Antibody Fv variants against a Bacillales RPN8/RPN11 protein

A phenylalanine on a strand, with a proline beside it, stands out among the largely polar and charged helix and loop residues of this site. The target is the proteasome lid subunit RPN8/RPN11 from Bacillales, which contains a Jab1/MPN metalloenzyme (JAMM) motif, and the binder is an antibody Fv. All structures and outcomes here are model predictions, not experimental findings.

Target sequence: MGDAGRHNPLTGALDLTFDQHVFKTMIQHCLESRPLEACGLLSGKNDQGATTIFPMINILQKPDRFEMDPKQIREVLQHIKSKSNKLVGIYHSHPTAPPYPSKIDVAYANYPEVVYIIVSLMKPVPEVRCFRIVNHRIIPIQHRVM

Starting design: VH: QVQLQESGPGLVKPSETLSLTCTVSGFSRYGLVMHWVRQAPGKGLEWLGVITYNGDTWYNTPFTSRLTISVDTSKNQFSLKLSSVTAADTAVYYCARKFQRAFLHWGQGTLVTVSS VL: EIVLTQSPDFQSVTPKEKVTITCRASQSVISYLHWYQQKPDQSPKLLIKHRSIRASGIPSRFSGSGSGTDFTLTINSLEAEDAATYYCQQTHEIPLTFGQGTKLEIK

The two are predicted to dock like this:
Amino acid sequence: MGDAGRHNPLTGALDLTFDQHVFKTMIQHCLESRPLEACGLLSGKNDQGATTIFPMINILQKPDRFEMDPKQIREVLQHIKSKSNKLVGIYHSHPTAPPYPSKIDVAYANYPEVVYIIVSLMKPVPEVRCFRIVNHRIIPIQHRVM
Amino acid sequence: QVQLQESGPGLVKPSETLSLTCTVSGFSRYGLVMHWVRQAPGKGLEWLGVITYNGDTWYNTPFTSRLTISVDTSKNQFSLKLSSVTAADTAVYYCARKFQRAFLHWGQGTLVTVSS
Amino acid sequence: EIVLTQSPDFQSVTPKEKVTITCRASQSVISYLHWYQQKPDQSPKLLIKHRSIRASGIPSRFSGSGSGTDFTLTINSLEAEDAATYYCQQTHEIPLTFGQGTKLEIK
């Protein structure tokens, strides 16, 4: 009996599991960066688990936009590959906006295969939502912290 | 602009508890994550630990049994307690805030001497 | 734990000379390496963040370079006010760690 239907590529990455220390570090980085948007990369052994975090510098230093240094991205991606891991997620914070991709976020989403994580600091307790962004379409992703 | 101010007693007796406060001013949201670092006289810098807004802490391994870091967000105050002190705990104690991954804001530091 | 080893421990230098301080990490910190200056009886002051980015207000004679495990702080044309102790620091992994320091004195 084949399970091919259970492994449909479009449905196989509908959940993202964070290691507890990764999730806490992501929140810490976003809080420490206020009032600016924070950003970073997440990696793991497969596309469903975030087990390592790479906080990045937002070179725009803006509260409503982010850009990572291409040299730093390349170095982190090379490091991830050297560990036989893969890029799983890209996160950024919204210091004063809800946890939903902006038009700018959608326009600059260049990695349809990774999960985009938005950390909203608009409310006293940070709110985290996850999405894939494919051909300008926003696809909600469920997440868990282990 | 963010300002950090450490305060506490300058002299603590051996075996007692060292207790310090770090007060944050300038922008209260910058006080949501705070690090503590110390420096023994004539020695290098030693990271002690960090606390987040919700009270989550990480302590450097040598201090896990003696160190408590806490936060009172209503006062923008962070506290450090180090129990069972010895002369080896004599140091200047700093609170410090990371911004874009480096310690940009430091308090002036407060010297704590452990002596009879 | 990532150990950072600086070299040299101490250097006495002539004004206007170029000074190079190295920091070697026991394992890769990618680019999560920062430099601080500390003068006697003062708090540390951030010089360089993330390997090579000067902090605001830091003179252009200070520069940083390196990657992975090997990093360098360079002071081009040393000035008398640069007499201080210099520390590298990594933020790649907890516990956060500092190098042992490099003391510069002016001849």
């Amino acid at each position: 009996m084949g399970d091919a239907g259970r492994h449909n590529p479009l449905t196989g990455a509908l959940d993202l599991t964070f290691d507890q220390h990764v999730f806490k570090t992501m929140i810490q980085h976003c809080l420490e960066s206020r009032p600016l948007e924070a950003c970073g990369l997440l990696s793991g052994k497969n596309d469903q688990g975030a087990t390592t975090i790479f906080p990045m510098i937002n070179i725009l230093q803006k509260p409503d936009r982010f850009e990572m240094d291409p040299k730093q991205i390349r170095e982190v991606l090379q490091h991830i590959k050297s560990k036989s891991n893969k890029l799983v997620g890209i996160y950024h914070s919204h210091p004063t906006a809800p946890p939903y991709p902006s038009k700018i976020d959608v326009a600059y989403a260049n990695y349809p295969e990774v999960v985009y994580i938005i950390v909203s600091l608009m409310k006293p307790v940070p709110e985290v939502r996850c999405f894939r962004i494919v051909n300008h379409r926003i696809i909600p992703i469920q997440h868990r912290v282990m | 602009q963010v300002q950090l101010q450490e305060s506490g007693p300058g002299l603590v007796k051996p075996s007692e508890t060292l207790s310090l406060t770090c007060t944050v001013s300038g922008f209260s949201r910058y006080g949501l994550v705070m690090h503590w670092v110390r420096q023994a006289p004539g020695k290098g810098l030693e990271w002690l630990g960090v606390i987040t807004y919700n009270g989550d802490t990480w302590y450097n391994t040598p201090f896990t049994s003696r160190l408590t870091i806490s936060v009172d967000t209503s006062k923008n105050q962070f506290s450090l307690k180090l129990s069972s002190v010895t002369a080896a705990d004599t140091a200047v104690y700093y609170c410090a805030r990371k911004f874009q991954r480096a310690f940009l804001h430091w308090g002036q530091g407060t010297l704590v001497t452990v002596s009879s | 734990e990532i150990v950072l080893t600086q070299s040299p421990d101490f250097q006495s230098v002539t004004p206007k000379e170029k000074v190079t301080i190295t920091c070697r990490a026991s394992q890769s910190v990618i680019s999560y390496l920062h430099w601080y200056q500390q003068k006697p009886d003062q708090s540390p002051k951030l010089l360089i963040k993330h390997r090579s980015i000067r902090a605001s207000g830091i003179p252009s004679r200070f520069s940083g370079s390196g990657s992975g495990t090997d990093f360098t702080l360079t002071i081009n044309s040393l000035e008398a006010e640069d007499a201080a102790t210099y520390y590298c620091q990594q933020t790649h992994e907890i516990p956060l760690t500092f190098g042992q320091g490099t003391k510069l004195e002016i001849k």

Numbering is sequential along each chain rather than by an antibody scheme. Binder residues are marked heavy or light. In the starting model, the heavy chain covers the target from Lys24 to Leu36 and reaches Pro55 and Gln61. The light chain meets target Phe54, Pro55, Ile57 and the helix carrying Lys71 to His79.

The first candidate, light I30R in CDR-L1, ranks far worse than the starting design, which is retained. The isoleucine rests against target Phe54, Glu75 and His79, whereas the arginine variant cannot be placed reliably. A long, charged side chain may suit this partly aromatic patch poorly, although there are no trustworthy new contacts to confirm it.

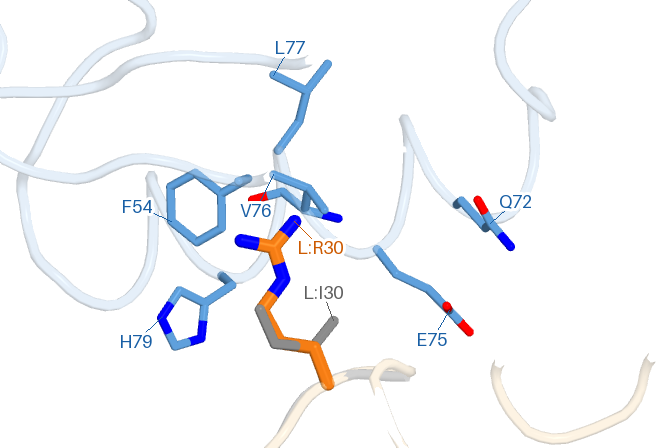
Light I30R is overlaid on the earlier pose near target Phe54, Glu75, Val76 and His79, with the old side chain gray, the new one orange and target residues blue. Only one of the repeated predictions is pictured each time, with dashes for its possible hydrogen bonds; the text goes by what most predictions agree on, which may be fewer bonds.

Heavy R101Q in CDR-H3 is predicted to bind better and becomes the best design so far. The arginine forms a salt bridge with target Glu32 and lies against Pro55, while glutamine keeps only the proline contact. The salt bridge may not repay the cost of taking a charged group out of water.

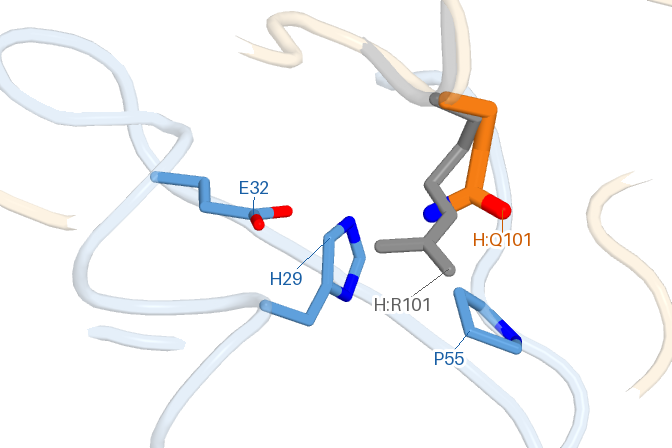
Heavy R101Q is shown with target His29, Glu32 and Pro55.

Light Y32F and light R51L together score far below the best design so far and are dropped. In CDR-L1, phenylalanine keeps target Phe54 and reaches Met56 and Val76, but loses the tyrosine's packing and backbone hydrogen bond with Pro55. In CDR-L2, leucine makes no lasting contact, removing both a salt bridge to target Glu75 and a like charge near Lys71. Either lost polar bond could contribute to the decline.

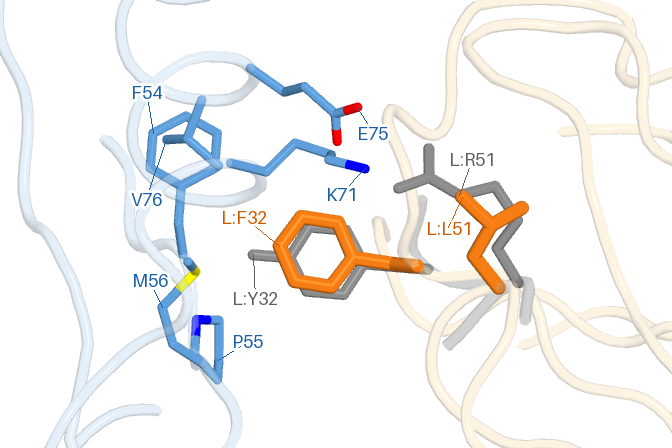
Light Y32F and light R51L are shown with target Phe54, Pro55, Met56, Lys71, Glu75 and Val76.

Heavy R97F leaves the ranking about level and is not adopted. At the base of CDR-H3, arginine donates a hydrogen bond to the backbone of target Glu32, which phenylalanine only grazes. That bond appears to add little.

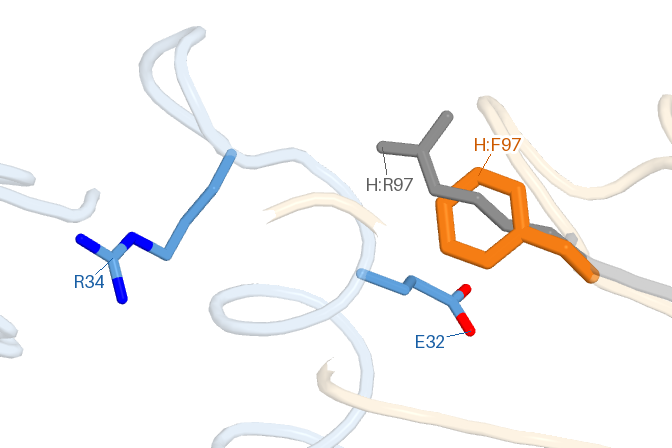
Heavy R97F appears beside target Glu32 and Arg34.

The calculation strongly disfavors light I30K. Isoleucine contacts target Phe54 and His79 in the best design so far, and the lysine variant yields no dependable binding geometry. As with arginine, a flexible, charged side chain seems a poor substitute for a branched hydrocarbon.

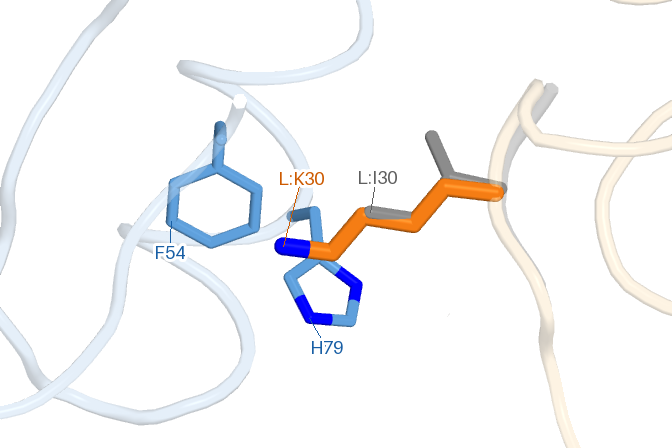
Light I30K is laid onto the earlier pose beside target Phe54 and His79.

A candidate combining heavy V33R and heavy K98R comes out far behind in the prediction. The CDR-H1 valine fits against target Gln28, Leu31 and Glu32, and its replacement gains a salt bridge to Glu32 but loses Leu31. In CDR-H3, the lysine's packing against Glu32 dwindles to a marginal touch. Although light Ser31 also gains a hydrogen bond to target Gln72, the new polar bonds apparently cannot offset a poorer fit along this helix. Neither mutation can be blamed alone.

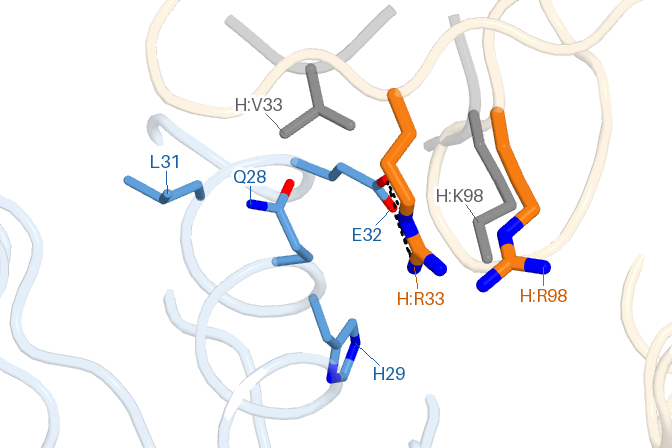
Heavy V33R and heavy K98R are shown with target Gln28, His29, Leu31 and Glu32.

Heavy F99I with heavy Q100S ranks about the same as the best design so far and is not kept. These smaller CDR-H3 side chains give up the phenylalanine's packing against target Ser33 and Leu36 and the glutamine's hydrogen bond to Gln61, leaving the isoleucine just brushing Glu32. Heavy Arg97 also loses its bond to the Glu32 backbone. These contacts seem dispensable.

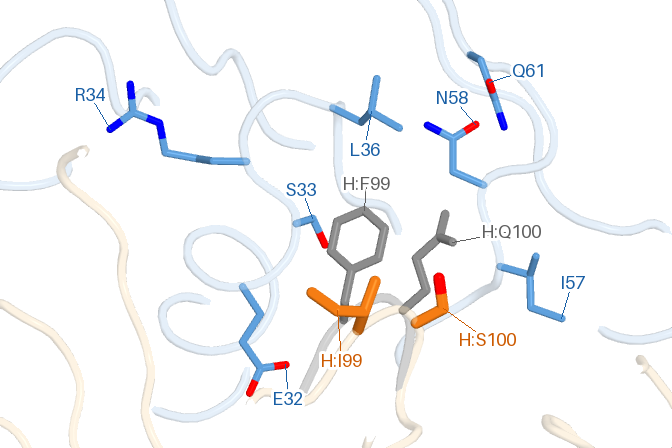
Heavy F99I and heavy Q100S appear among target residues including Glu32, Ser33, Leu36 and Gln61.

Pairing heavy Y30N with light Y32N also produces no clear change, and both tyrosines stay. The heavy position, in CDR-H1, trades packing against target Pro124 for a backbone hydrogen bond to Arg34. The light position loses target Phe54 and the bond to the Pro55 backbone, keeping only a faint touch on the proline, and heavy Arg97 again loses its bond to target Glu32. Light Tyr32 may be replaceable, or the heavy mutation may compensate for it.

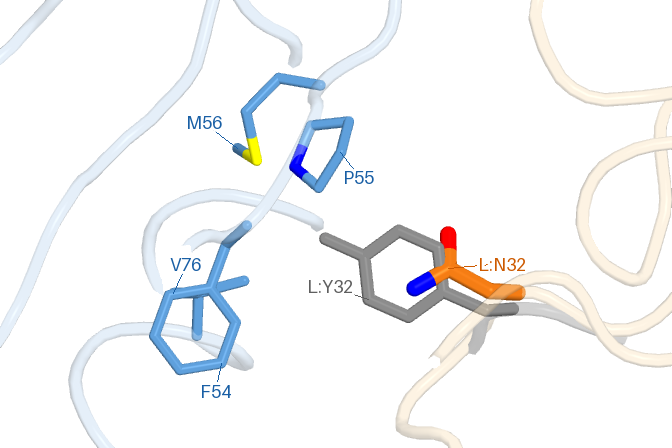
Light Y32N is shown with target Phe54, Pro55, Met56 and Val76.

Light I94S in CDR-L3 scores above the best design so far and is carried forward with heavy R101Q. Isoleucine only skims target His21, and serine has no persistent contact, so the contacts do not explain the gain. A small polar residue may simply suit a position where a hydrophobic one finds little to cover.

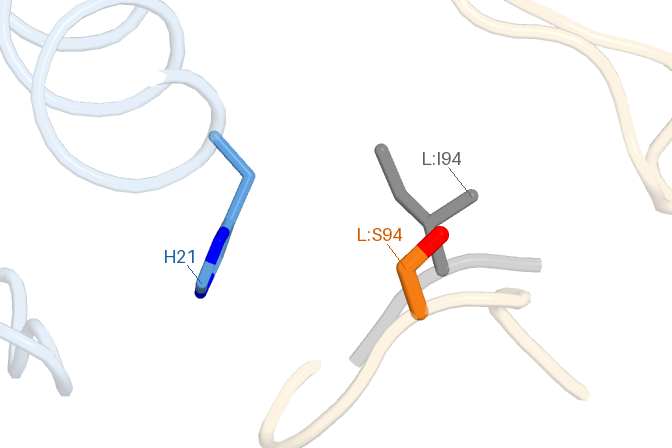
Light I94S appears beside target His21.

Adding heavy W58D and light L96T puts the candidate ahead in the prediction, making it the best design so far. The CDR-H2 tryptophan lies against target His21, whereas aspartate is only just within reach of His21 and Gln28. Light position 96, in CDR-L3, has no stable target contact before or after. Heavy Val50 and heavy Phe99 lose packing against target Gln28 and Ser33, respectively, and heavy Lys98 loses a salt bridge to Glu32. These losses do not account for the improvement, which cannot be assigned to either mutation.

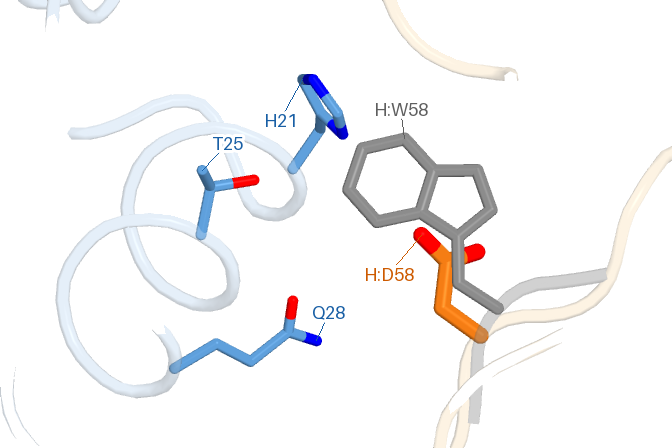
Heavy W58D is shown with target His21, Thr25 and Gln28.

Light I30T is predicted to bind worse than this design. Isoleucine now spans target Phe54, Glu75, Val76 and His79, while threonine keeps only His79, which light His92 also comes to touch. Threonine shares the branching of isoleucine but is shorter and more polar, so it probably covers too little of the patch.

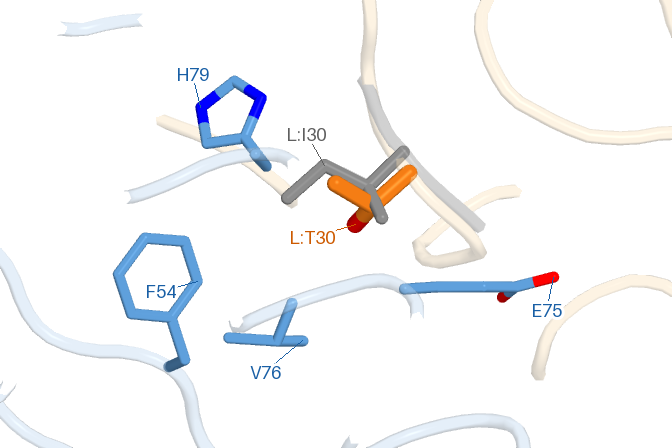
Light I30T is shown with target Phe54, Glu75, Val76 and His79.

The combination of heavy D58Q and light Y32I ranks worse and is set aside. Glutamine exchanges the aspartate's glancing contacts for similarly faint ones with target Lys24, Thr25 and Gln28, and heavy Thr52 gains packing against Gln28. Isoleucine keeps none of the tyrosine's contacts with target Phe54 and Pro55. That loss is a possible cause, but the level result for the pair containing light Y32N leaves it uncertain.

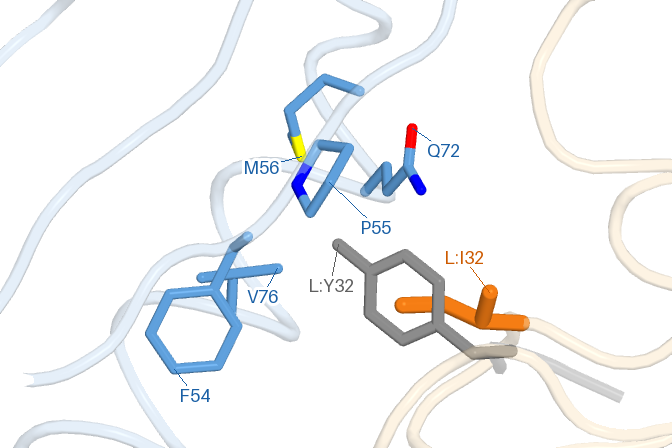
Light Y32I appears with target Phe54, Pro55, Met56, Gln72 and Val76.

Light I30Q scores far below the best design so far. Glutamine still meets target Phe54 and His79 and adds a hydrogen bond to the histidine, but loses Glu75 and Val76. Light His92 also leaves target Phe54, while heavy Phe99 regains Ser33. A hydrogen bond seems unable to replace nonpolar packing here, even from an uncharged side chain.

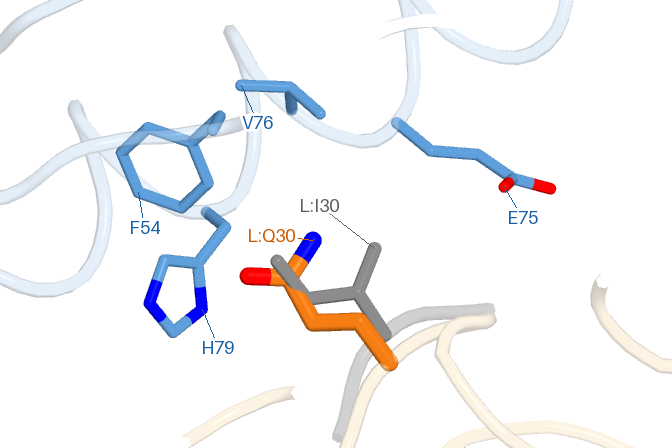
Light I30Q is shown with target Phe54, Glu75, Val76 and His79.

With light I30E, the candidate falls far behind in the prediction. Its placement is too uncertain to say what becomes of the isoleucine's contacts with target Phe54, Glu75, Val76 and His79. Since positive, negative and neutral polar replacements all rank lower, lost hydrophobic fit is the likeliest common cause.

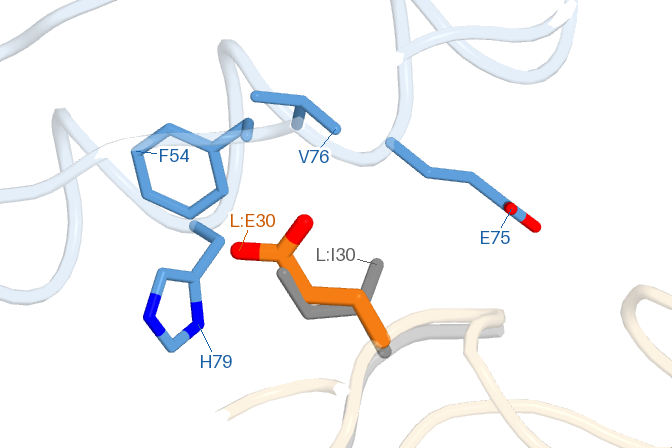
Light I30E is overlaid on the earlier pose near target Phe54, Glu75, Val76 and His79.

Heavy F99I on its own scores on a par with the best design so far and is not adopted. The phenylalanine leans on target Leu36, whereas isoleucine merely brushes Glu32. This agrees with the earlier pairing with heavy Q100S and suggests that the aromatic ring is optional.

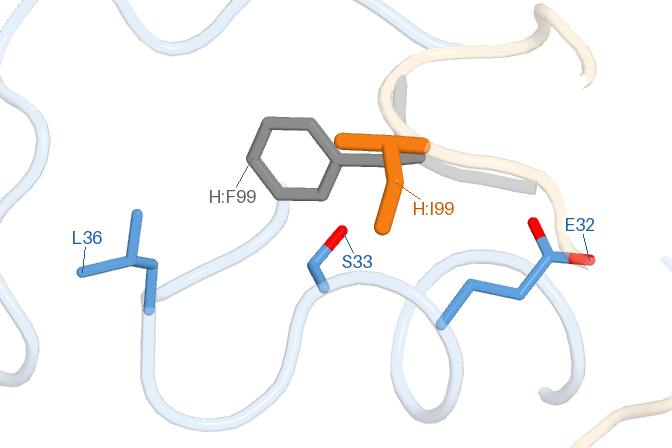
Heavy F99I appears with target Glu32, Ser33 and Leu36.

Light T91S in CDR-L3 is neither favored nor disfavored by the calculation, so threonine stays. Neither side chain holds a contact with the target. Heavy Gln101 gains a hydrogen bond to target His29, with no evident benefit.

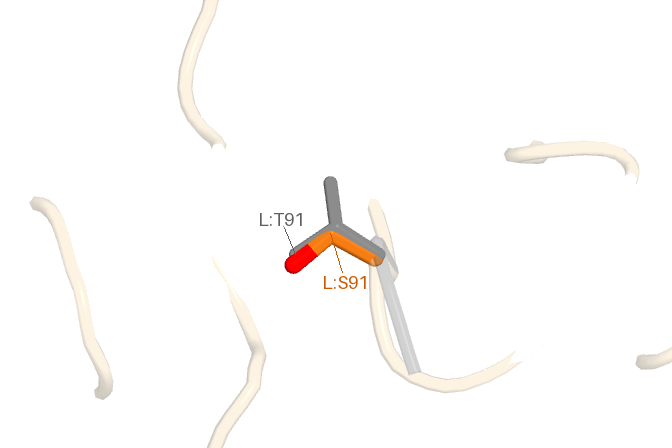
Light T91S is shown with no target residue near enough to draw.

The best design overall carries heavy W58D, heavy R101Q, light I94S and light L96T. It is predicted to bind far better than the starting design, and its interface is modelled with confidence.

Final design: VH: QVQLQESGPGLVKPSETLSLTCTVSGFSRYGLVMHWVRQAPGKGLEWLGVITYNGDTDYNTPFTSRLTISVDTSKNQFSLKLSSVTAADTAVYYCARKFQQAFLHWGQGTLVTVSS VL: EIVLTQSPDFQSVTPKEKVTITCRASQSVISYLHWYQQKPDQSPKLLIKHRSIRASGIPSRFSGSGSGTDFTLTINSLEAEDAATYYCQQTHESPTTFGQGTKLEIK

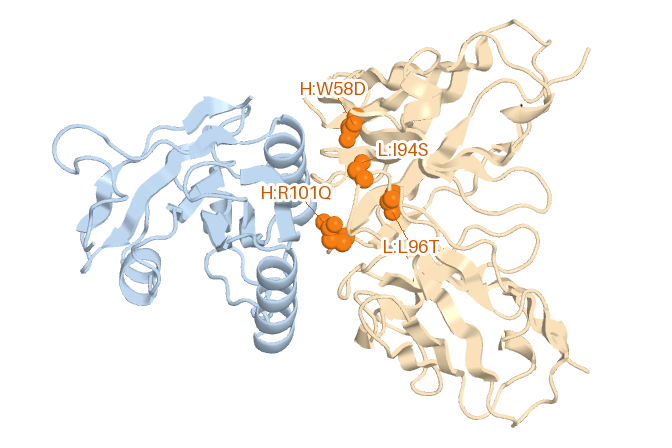
The whole final complex has the target in pale blue, the binder in pale orange and the side chains that differ from the start as orange spheres.

The predictions most clearly favor a branched, nonpolar side chain at light position 30, where isoleucine covers target Phe54, Glu75, Val76 and His79 and outranks every polar or charged replacement tried. Around it, light His92 and light Tyr32 meet target Phe54, the tyrosine bonds to the Pro55 backbone, light His50 rests on Ile57, and light Arg51 pairs with Glu75. Keeping the tyrosine and arginine is the cautious choice, although neither is tested alone.

On the heavy chain, the favored design sets Leu32, Val33 and Thr52 against target Leu31, while heavy His35 and heavy Lys98 engage target Glu32 and the backbone of heavy Thr57 bonds to target Lys24. The calculation prefers neutral glutamine to arginine at heavy 101, and smaller polar residues at light 94 and, as a pair, at heavy 58 and light 96. It tolerates the substitutions tried at heavy 97, 99 and 100 and at light 91. It disfavors introducing arginines together at heavy 33 and 98 and, more generally, giving up close nonpolar packing on the target's helices for an extra salt bridge or hydrogen bond.